Client: Which surface does this antibody Fv cover? Its target is the small CPxCG-related zinc finger protein from Halobacteria.

Target sequence: MANANAPDDIDWDEAARMELEPDAIHESNDGYFFDCPECGSPATIENIIEEGRCNGYLNEQVEGVDFDVENVSCSARLQLEMAYTSDPESET

Starting design: VH: QVQLVQSGAEVKKPGASVKVSCKASGYTITDFYTHWVRQAPGQRPEWMGWIFPLFDYAKYSQKFQDRVNLTRDTSASTVFMELINLRFEDTAIYYCIRDIQMDPWGQGTLVTVSS VL: EIVLTQSPLSLPVTLGQPASISCRSSQDLRRGERNNYLNWFQQRPGQSPRRLIYKASNRSSGVPDRFSGSGSGTDFTLRISRVEAEDIGVYYCMQYLEEPLTFGQGTRLEIK

Predicted structure:
Amino acid sequence: MANANAPDDIDWDEAARMELEPDAIHESNDGYFFDCPECGSPATIENIIEEGRCNGYLNEQVEGVDFDVENVSCSARLQLEMAYTSDPESET
Amino acid sequence: QVQLVQSGAEVKKPGASVKVSCKASGYTITDFYTHWVRQAPGQRPEWMGWIFPLFDYAKYSQKFQDRVNLTRDTSASTVFMELINLRFEDTAIYYCIRDIQMDPWGQGTLVTVSS
Amino acid sequence: EIVLTQSPLSLPVTLGQPASISCRSSQDLRRGERNNYLNWFQQRPGQSPRRLIYKASNRSSGVPDRFSGSGSGTDFTLRISRVEAEDIGVYYCMQYLEEPLTFGQGTRLEIK
Repeated sequence: MANANAPDDIDWDEAARMELEPDAIHESNDGYFFDCPECGSPATIENIIEEGRCNGYLNEQVEGVDFDVENVSCSARLQLEMAYTSDPESET
Repeated sequence: QVQLVQSGAEVKKPGASVKVSCKASGYTITDFYTHWVRQAPGQRPEWMGWIFPLFDYAKYSQKFQDRVNLTRDTSASTVFMELINLRFEDTAIYYCIRDIQMDPWGQGTLVTVSS
Repeated sequence: EIVLTQSPLSLPVTLGQPASISCRSSQDLRRGERNNYLNWFQQRPGQSPRRLIYKASNRSSGVPDRFSGSGSGTDFTLRISRVEAEDIGVYYCMQYLEEPLTFGQGTRLEIK
């Protein structure tokens, strides 16, 4: 019996998509970030790639209390998509 | 507890500058934008801009872009707002606020511009 | 820039009675037909504002359940089901769909 690989709980085909226009990206000397499309909190490129998250889930965090991810103020899951085209090589 | 504590009231003359400090406790300032809003007597709040302390990156309302500077000292968990070339119309309470959804607000700093 | 228009600007109410405050936006505050980027704040006399409602209808932690937000797009309402003496103050709506962030004029709630 084959074990299911880590199930994908997120249906990315049904996800809301936005294009990252150049003016939506904040460029600093130390990194790139933008506003989370769900809550407006910072979303760093590194955190999206590594965690799939913006920082908005930390908004309800109380010092000294264990954090429960399921009760976050921002539940967004984020993915970066890249699309490309290229010119075809010459045709005879 | 999450808290923002601001520096005390200031009285300034026209043409001077003011720098208001905002010390955060109970959270990590490099995780969030810190917004600045002012409220003149009897007026609605007016957004001035925000800083992201992680990258020392600030964005300003076009109205204030030439006169406001936002900075931070991450080791002190503190952000600063400096407003230059003060006018009588700059008399207001100035607030620092965590994040775009604006919770919590600092206690406010009254800046009075008078001759 | 997005203009928010509140009504009424002054709202005298009797203790224990309901209150409703309207906020109308010059633009639809939804992104992708999902969230409404509108918050409600309470400013008691002499205090800084306190967030009551975020994303039009979600109560902030510690806010009594007599406060509720509703509406979508351009028309929003804050309701207090039974007004208490501690509810005296000015109420603001704020949009955060786009910069500059903007507030309504405020509604001053007073007890008759």

Consultant: It covers target strands spanning His26 to Thr44, with their connecting loops, and a loop around Asn55. The structures are computed, and every effect on binding is a model's judgment of the interface rather than a measurement. Binder residues are marked HC or LC for heavy or light chain, and unmarked residues are the target's. Numbering is sequential along each chain.

Client: What happens with HC Tyr33Trp and LC Arg31Gly?

Consultant: HC Tyr33 rests against Phe33 and Pro42 and hydrogen-bonds to Asp35, while LC Arg31 bonds to the Pro37 backbone. Predicted binding is much weaker than for the start, which remains the working design. The variant has no reliable placement on the target, and neither edit can be singled out.

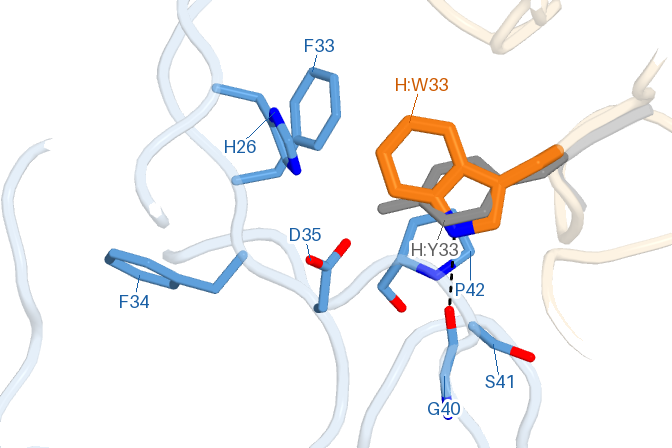
HC Tyr33Trp near Phe33, Asp35 and Pro42, with the old side chain gray, the new one orange and target residues blue. Throughout, dashed lines are the polar contacts of just the one model drawn; the text counts only contacts that most of the models share.

Client: How about HC Asp31Tyr with HC Tyr57Trp?

Consultant: HC Asp31 touches Leu58 and makes a backbone hydrogen bond to Asn55. HC Tyr57 lies across His26, Glu27, Ser28 and Phe33. Predicted affinity decreases sharply, so the pair is dropped. No dependable pose emerges; both edits add bulk, and either might crowd the interface.

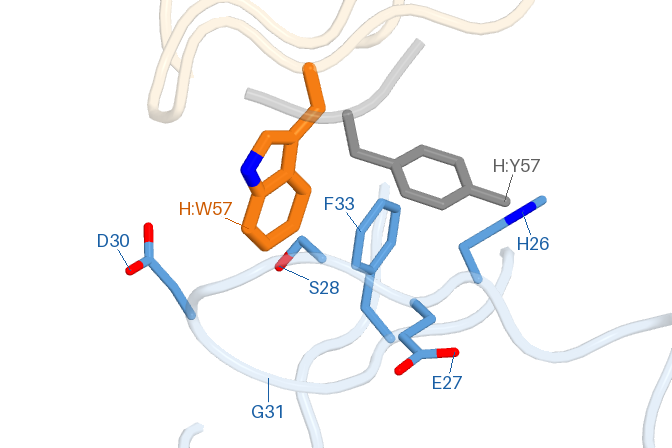
HC Tyr57Trp beside His26, Glu27, Ser28 and Phe33.

Client: And HC Phe52Ile with HC Phe55Leu?

Consultant: Both rings, in CDR-H2, contact Phe33 and Thr44. HC Phe52 also meets Pro42, and HC Phe55 reaches Ser28, Asp30 and Gly31. The pair is predicted to be strongly deleterious and is discarded. The model cannot place it confidently, which suggests that hydrophobicity alone does not replace at least one of these flat rings.

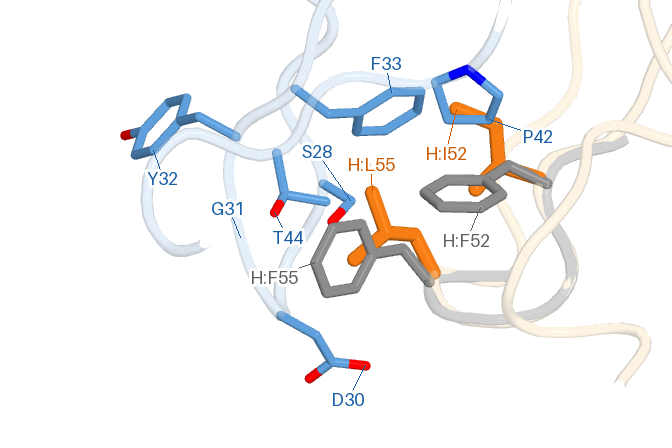
HC Phe52Ile and HC Phe55Leu laid onto the earlier design's pose, near Phe33, Pro42 and Thr44.

Client: What do HC Tyr33Leu and LC Tyr37Val do?

Consultant: HC Tyr33, in CDR-H1, contacts Phe33, Asp35 and Pro42, and LC Tyr37, in CDR-L1, hydrogen-bonds to the Pro37 backbone. Predicted binding is weaker, so both tyrosines stay. Leucine keeps only Pro42, and valine makes no lasting contact. LC Asn35 gains a bond to the Glu38 backbone, but LC Arg31 loses its Pro37 bond and LC Arg34 its Glu38 salt bridge. Shorter side chains without hydroxyls probably cannot serve these polar partners.

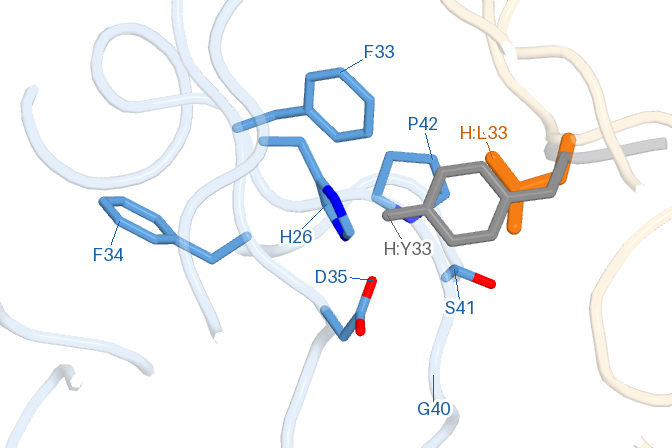
HC Tyr33Leu among Phe33, Asp35 and Pro42.

Client: What about LC Ser61Ala?

Consultant: This CDR-L2 serine only grazes Glu60. The edit is predicted to be neutral and is not carried forward. Alanine grazes Glu60 too, so the hydroxyl seems dispensable. Elsewhere, HC Gln101 gains a bond to the Cys39 backbone, while LC Arg31 and LC Arg34 lose their links to Pro37 and Glu38.

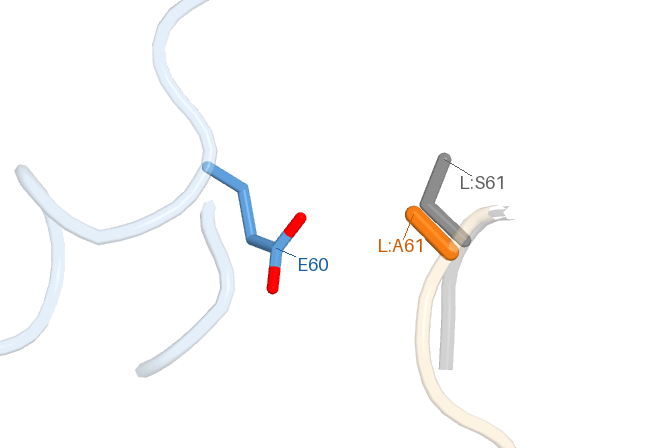
LC Ser61Ala next to Glu60.

Client: How does HC Asp31Tyr fare alone?

Consultant: The aspartate contacts Asn55 and Leu58. Predicted affinity is about the same, and the working design stands. Tyrosine keeps both contacts and adds packing against Asn55, though HC Phe32 loses Leu58 and LC Arg31 its Pro37 bond. This tolerance points to HC Tyr57Trp as the likelier cause of the earlier pair's decline.

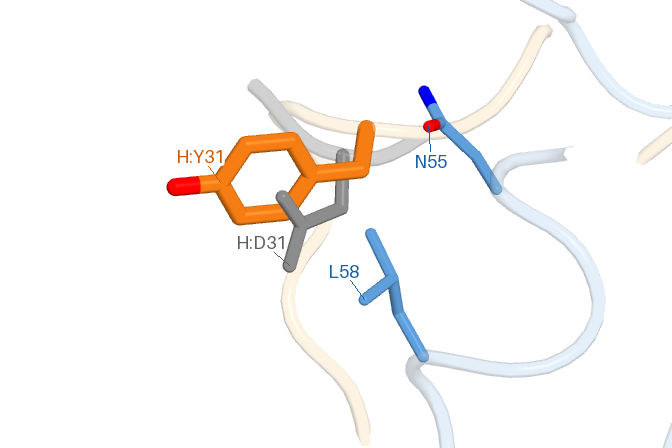
HC Asp31Tyr beside Asn55 and Leu58.

Client: And HC Tyr33Lys together with HC Phe52His?

Consultant: These rings share Phe33 and Pro42, with the tyrosine also bonding to Asp35 and the phenylalanine touching Thr44. Predicted binding is far weaker, and neither edit is kept. Lysine could in principle pair with Asp35, but no trustworthy pose supports that. More polar side chains probably suit this hydrophobic patch poorly.

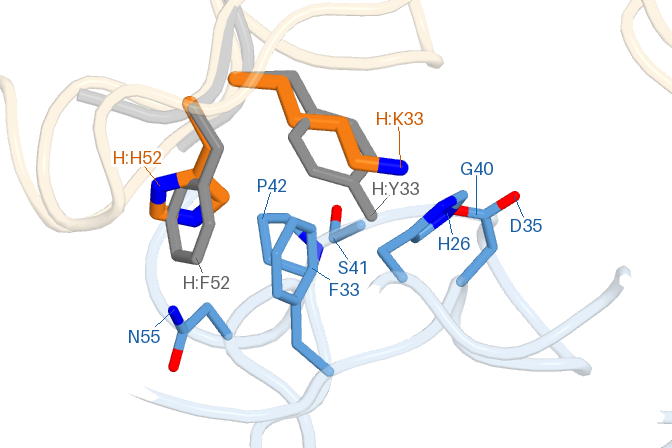
HC Tyr33Lys and HC Phe52His laid onto the earlier design's pose, near Phe33, Asp35 and Pro42.

Client: What comes of HC Asp31Asn?

Consultant: Again, the aspartate touches Leu58 and makes a backbone bond to Asn55. Predicted affinity increases, and this variant becomes the working design. Asparagine simply rests against Asn55. HC Phe32 shifts from Leu58 and Asn59 to Gly56, and HC Arg98 loses a hydrogen bond to Asn59. The contacts do not explain the gain. Removing a negative charge may help against this acidic target, but tyrosine removes it without benefit, so size or shape would have to matter too.

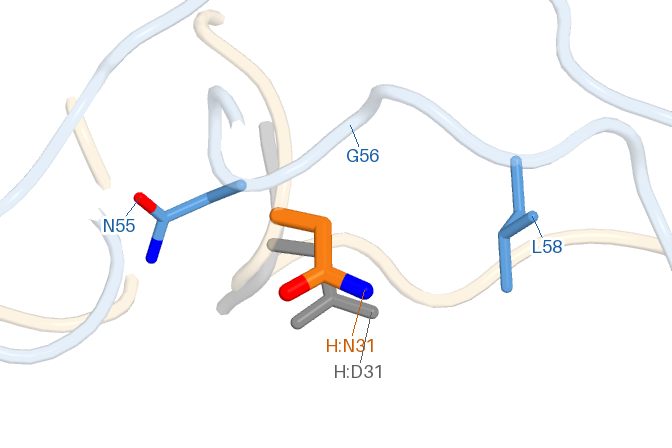
HC Asp31Asn near Asn55, Gly56 and Leu58.

Client: From there, what about HC Asp99Leu and LC Tyr37Ile?

Consultant: HC Asp99, in CDR-H3, touches and hydrogen-bonds to Ser41, and LC Tyr37 bonds to the Pro37 backbone. The combination is predicted to be highly deleterious and is set aside. Leucine meets Gly40, which HC Ile100 loses, and the new isoleucine only brushes Pro37. Added contacts with Asn55 and Pro37 elsewhere apparently cannot make up for the lost hydrogen bonds.

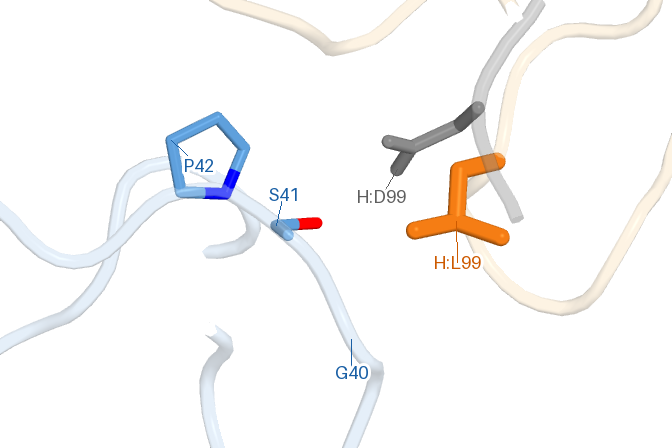
HC Asp99Leu beside Gly40, Ser41 and Pro42.

Client: How do HC Tyr33Leu and HC Phe52Met fare?

Consultant: In the working design, HC Tyr33 touches Phe33, Asp35, Ser41 and Pro42, while HC Phe52 meets Phe33, Pro42 and Thr44. Predicted affinity decreases greatly, so both rings remain. The variant's position is uncertain, but flexible nonaromatic chains may cover this patch less well.

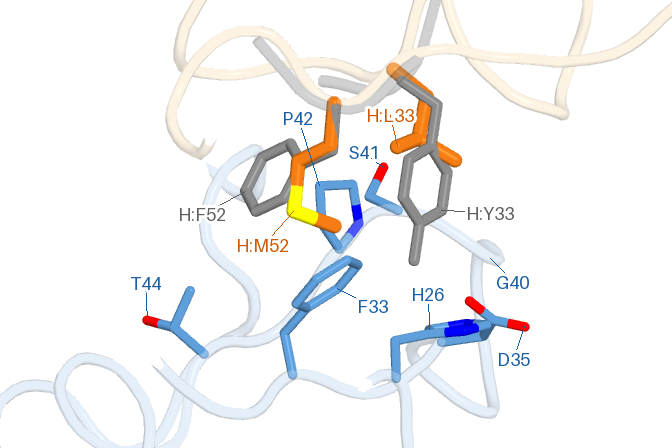
HC Tyr33Leu and HC Phe52Met laid onto the earlier design's pose, near Phe33, Asp35, Pro42 and Thr44.

Client: And HC Phe32Glu with HC Lys59Arg?

Consultant: HC Phe32 lies against Gly56, and HC Lys59 just skims His26. Predicted binding is weaker, and the pair is left behind. Glutamate touches and hydrogen-bonds to Asn59, while arginine still skims His26. HC Thr28 and HC Asn31 gain bonds to Asn59 and Asn55 respectively, but HC Asp99 loses its Ser41 packing. The extra bonds may not repay the cost of stripping water from a carboxylate, though the edits are not separated.

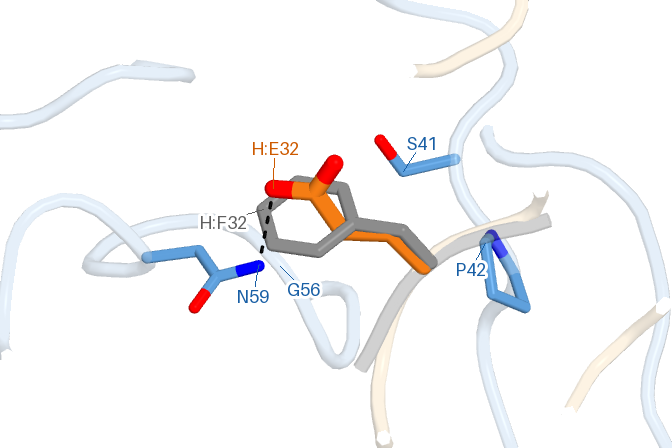
HC Phe32Glu near Ser41, Gly56 and Asn59.

Client: What does HC Tyr33Ile do by itself?

Consultant: The tyrosine spans Phe33, Ser41 and Pro42 and bonds to Asp35. This edit is predicted to be strongly deleterious and is not adopted. Isoleucine retains only Pro42. HC Asp99 also loses its Ser41 packing, although HC Tyr57 gains a bond to His26. A short, branched side chain seems to lack both the reach and the polar tip used here.

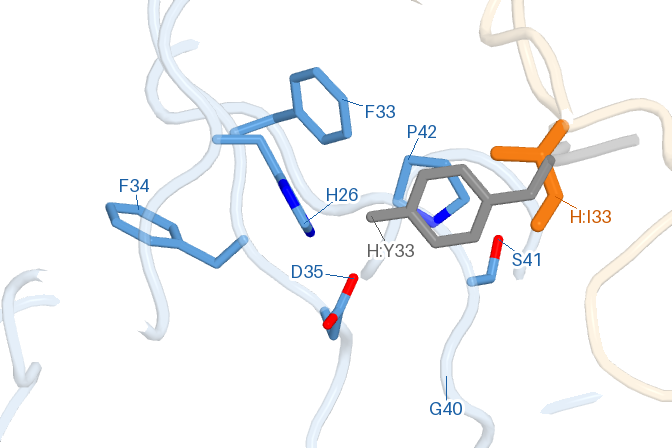
HC Tyr33Ile among Phe33, Asp35, Ser41 and Pro42.

Client: What about HC Phe52Ile with HC Leu54Val?

Consultant: HC Phe52 covers Phe33, Pro42 and Thr44, whereas HC Leu54 has only glancing contact with Asp30, Thr44 and Asn55. Predicted binding is much weaker, so the working design holds. There is no reliable pose to inspect, but the more closely packed phenylalanine is the likelier loss.

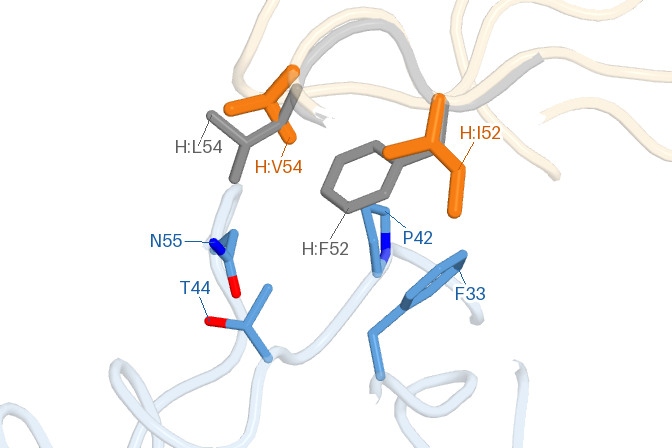
HC Phe52Ile and HC Leu54Val laid onto the earlier design's pose, near Phe33, Pro42, Thr44 and Asn55.

Client: And HC Phe52Ile alone?

Consultant: It replaces that same ring over Phe33, Pro42 and Thr44. Predicted affinity decreases steeply, and phenylalanine stays. Again no convincing pose forms, so this edit could by itself account for both pairs that contain it. The broad aromatic face is probably what fits here.

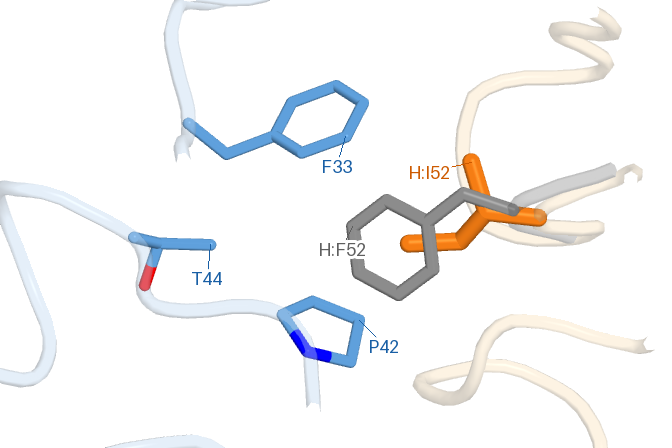
HC Phe52Ile beside Phe33, Pro42 and Thr44.

Client: How about HC Tyr33Gln with LC Tyr37Gly?

Consultant: HC Tyr33 covers Phe33, Ser41 and Pro42 and bonds to Asp35, while LC Tyr37 bonds to the Pro37 backbone. Predicted binding is far weaker, and the pair is dropped. Glutamine touches Pro42 and bonds to the Gly40 backbone but misses Phe33 and Asp35. Glycine holds no contact, and HC Asp99 loses its Ser41 packing. The new bond probably cannot replace what the tyrosines supply.

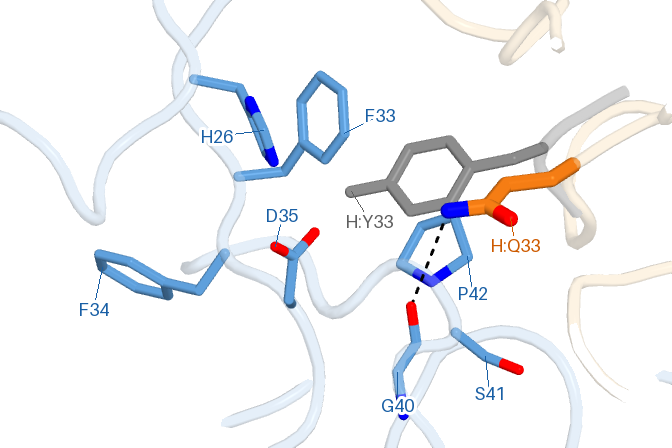
HC Tyr33Gln among Phe33, Asp35, Gly40 and Pro42.

Client: What happens with HC Arg98Lys and HC Ile100Asn?

Consultant: HC Arg98 now has no consistent target contact, and HC Ile100 rests on Gly40. Predicted binding is stronger, and both edits join HC Asp31Asn in the working design. Lysine also lacks a consistent contact, but asparagine keeps the Gly40 packing and hydrogen-bonds to Asp35 and the Gly40 backbone. HC Gln101 gains packing against Cys39, and LC Asn35 a bond to the Pro37 backbone. An amide satisfying nearby polar groups is a plausible reason, though the edits are not separated and lysine may contribute indirectly.

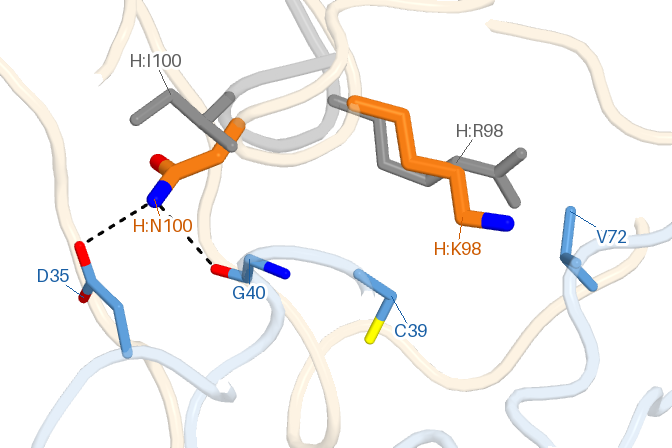
HC Ile100Asn and HC Arg98Lys shown with Asp35, Cys39 and Gly40.

Client: What does HC Tyr33Trp do on its own?

Consultant: The tyrosine now lies against Phe33, Asp35 and Pro42, still bonding to Asp35. Predicted affinity decreases, so tyrosine stays. Tryptophan keeps that packing and reaches Ser41, but bonds to the Gly40 backbone instead of Asp35, and HC Tyr57 loses Glu27. The larger ring seems to cover the patch without replacing the hydroxyl's bond.

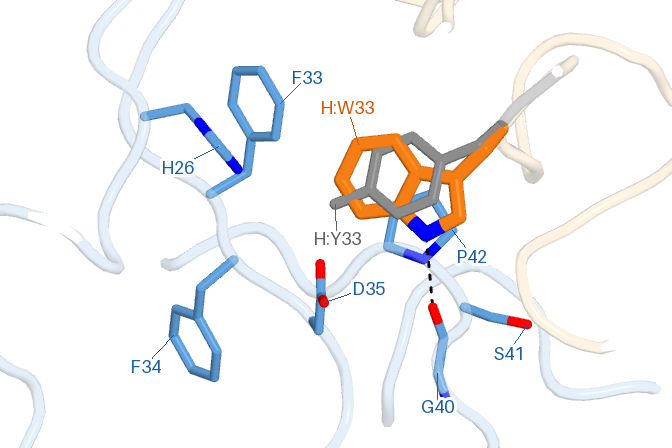
HC Tyr33Trp among Phe33, Asp35, Gly40, Ser41 and Pro42.

Client: And HC Tyr57Phe with LC Ser60Arg?

Consultant: HC Tyr57 spans His26, Glu27, Ser28 and Phe33, while LC Ser60 makes no lasting contact. The pair is predicted to be neutral and is not kept. Phenylalanine retains all but Glu27, arginine bonds to Asn71, and HC Gln101 loses its Cys39 packing. The ring probably matters more than the hydroxyl here, though opposing effects could cancel.

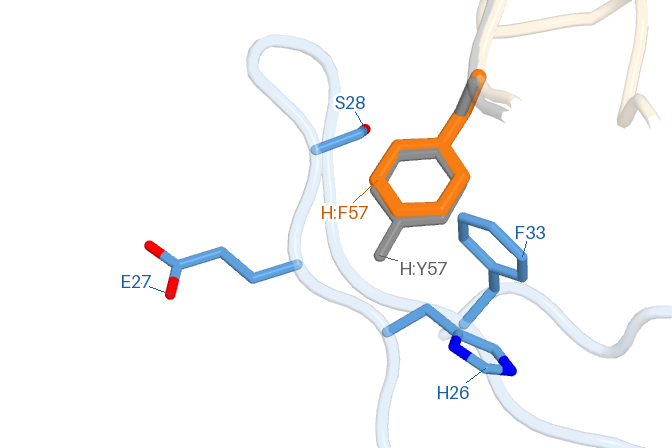
HC Tyr57Phe beside His26, Glu27, Ser28 and Phe33.

Client: Which design is best overall?

Consultant: The one carrying HC Asp31Asn, HC Arg98Lys and HC Ile100Asn. Its predicted binding is much stronger than the start's, and its interface is modelled with moderate confidence.

Final design: VH: QVQLVQSGAEVKKPGASVKVSCKASGYTITNFYTHWVRQAPGQRPEWMGWIFPLFDYAKYSQKFQDRVNLTRDTSASTVFMELINLRFEDTAIYYCIKDNQMDPWGQGTLVTVSS VL: EIVLTQSPLSLPVTLGQPASISCRSSQDLRRGERNNYLNWFQQRPGQSPRRLIYKASNRSSGVPDRFSGSGSGTDFTLRISRVEAEDIGVYYCMQYLEEPLTFGQGTRLEIK

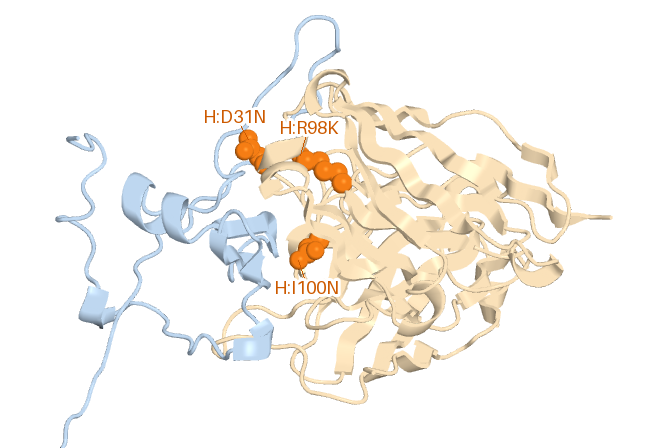
The whole final complex, with the target pale blue, the binder pale orange and side chains that differ from the start as orange spheres.

Client: So what does this target want from a binder?

Consultant: The predictions favor an aromatic cluster around Phe33 and Pro42, formed by HC Tyr33, HC Trp50, HC Phe52, HC Phe55 and HC Tyr57. The evidence is clearest for HC Tyr33, with its bond to Asp35, and HC Phe52. They also favor polar partners for the stretch from Asp35 to Ser41: HC Asp99, HC Asn100 (seen only alongside HC Lys98) and LC Tyr37, with LC Asn35 and LC Lys55 meeting Glu38. Beside Asn55, they prefer the small neutral amide of HC Asn31. They argue against nonaromatic replacements in the cluster, tryptophan in place of HC Tyr33 and probably HC Tyr57, and trading hydrogen-bonding side chains for aliphatic ones. An acid in place of HC Phe32 may also be worth avoiding.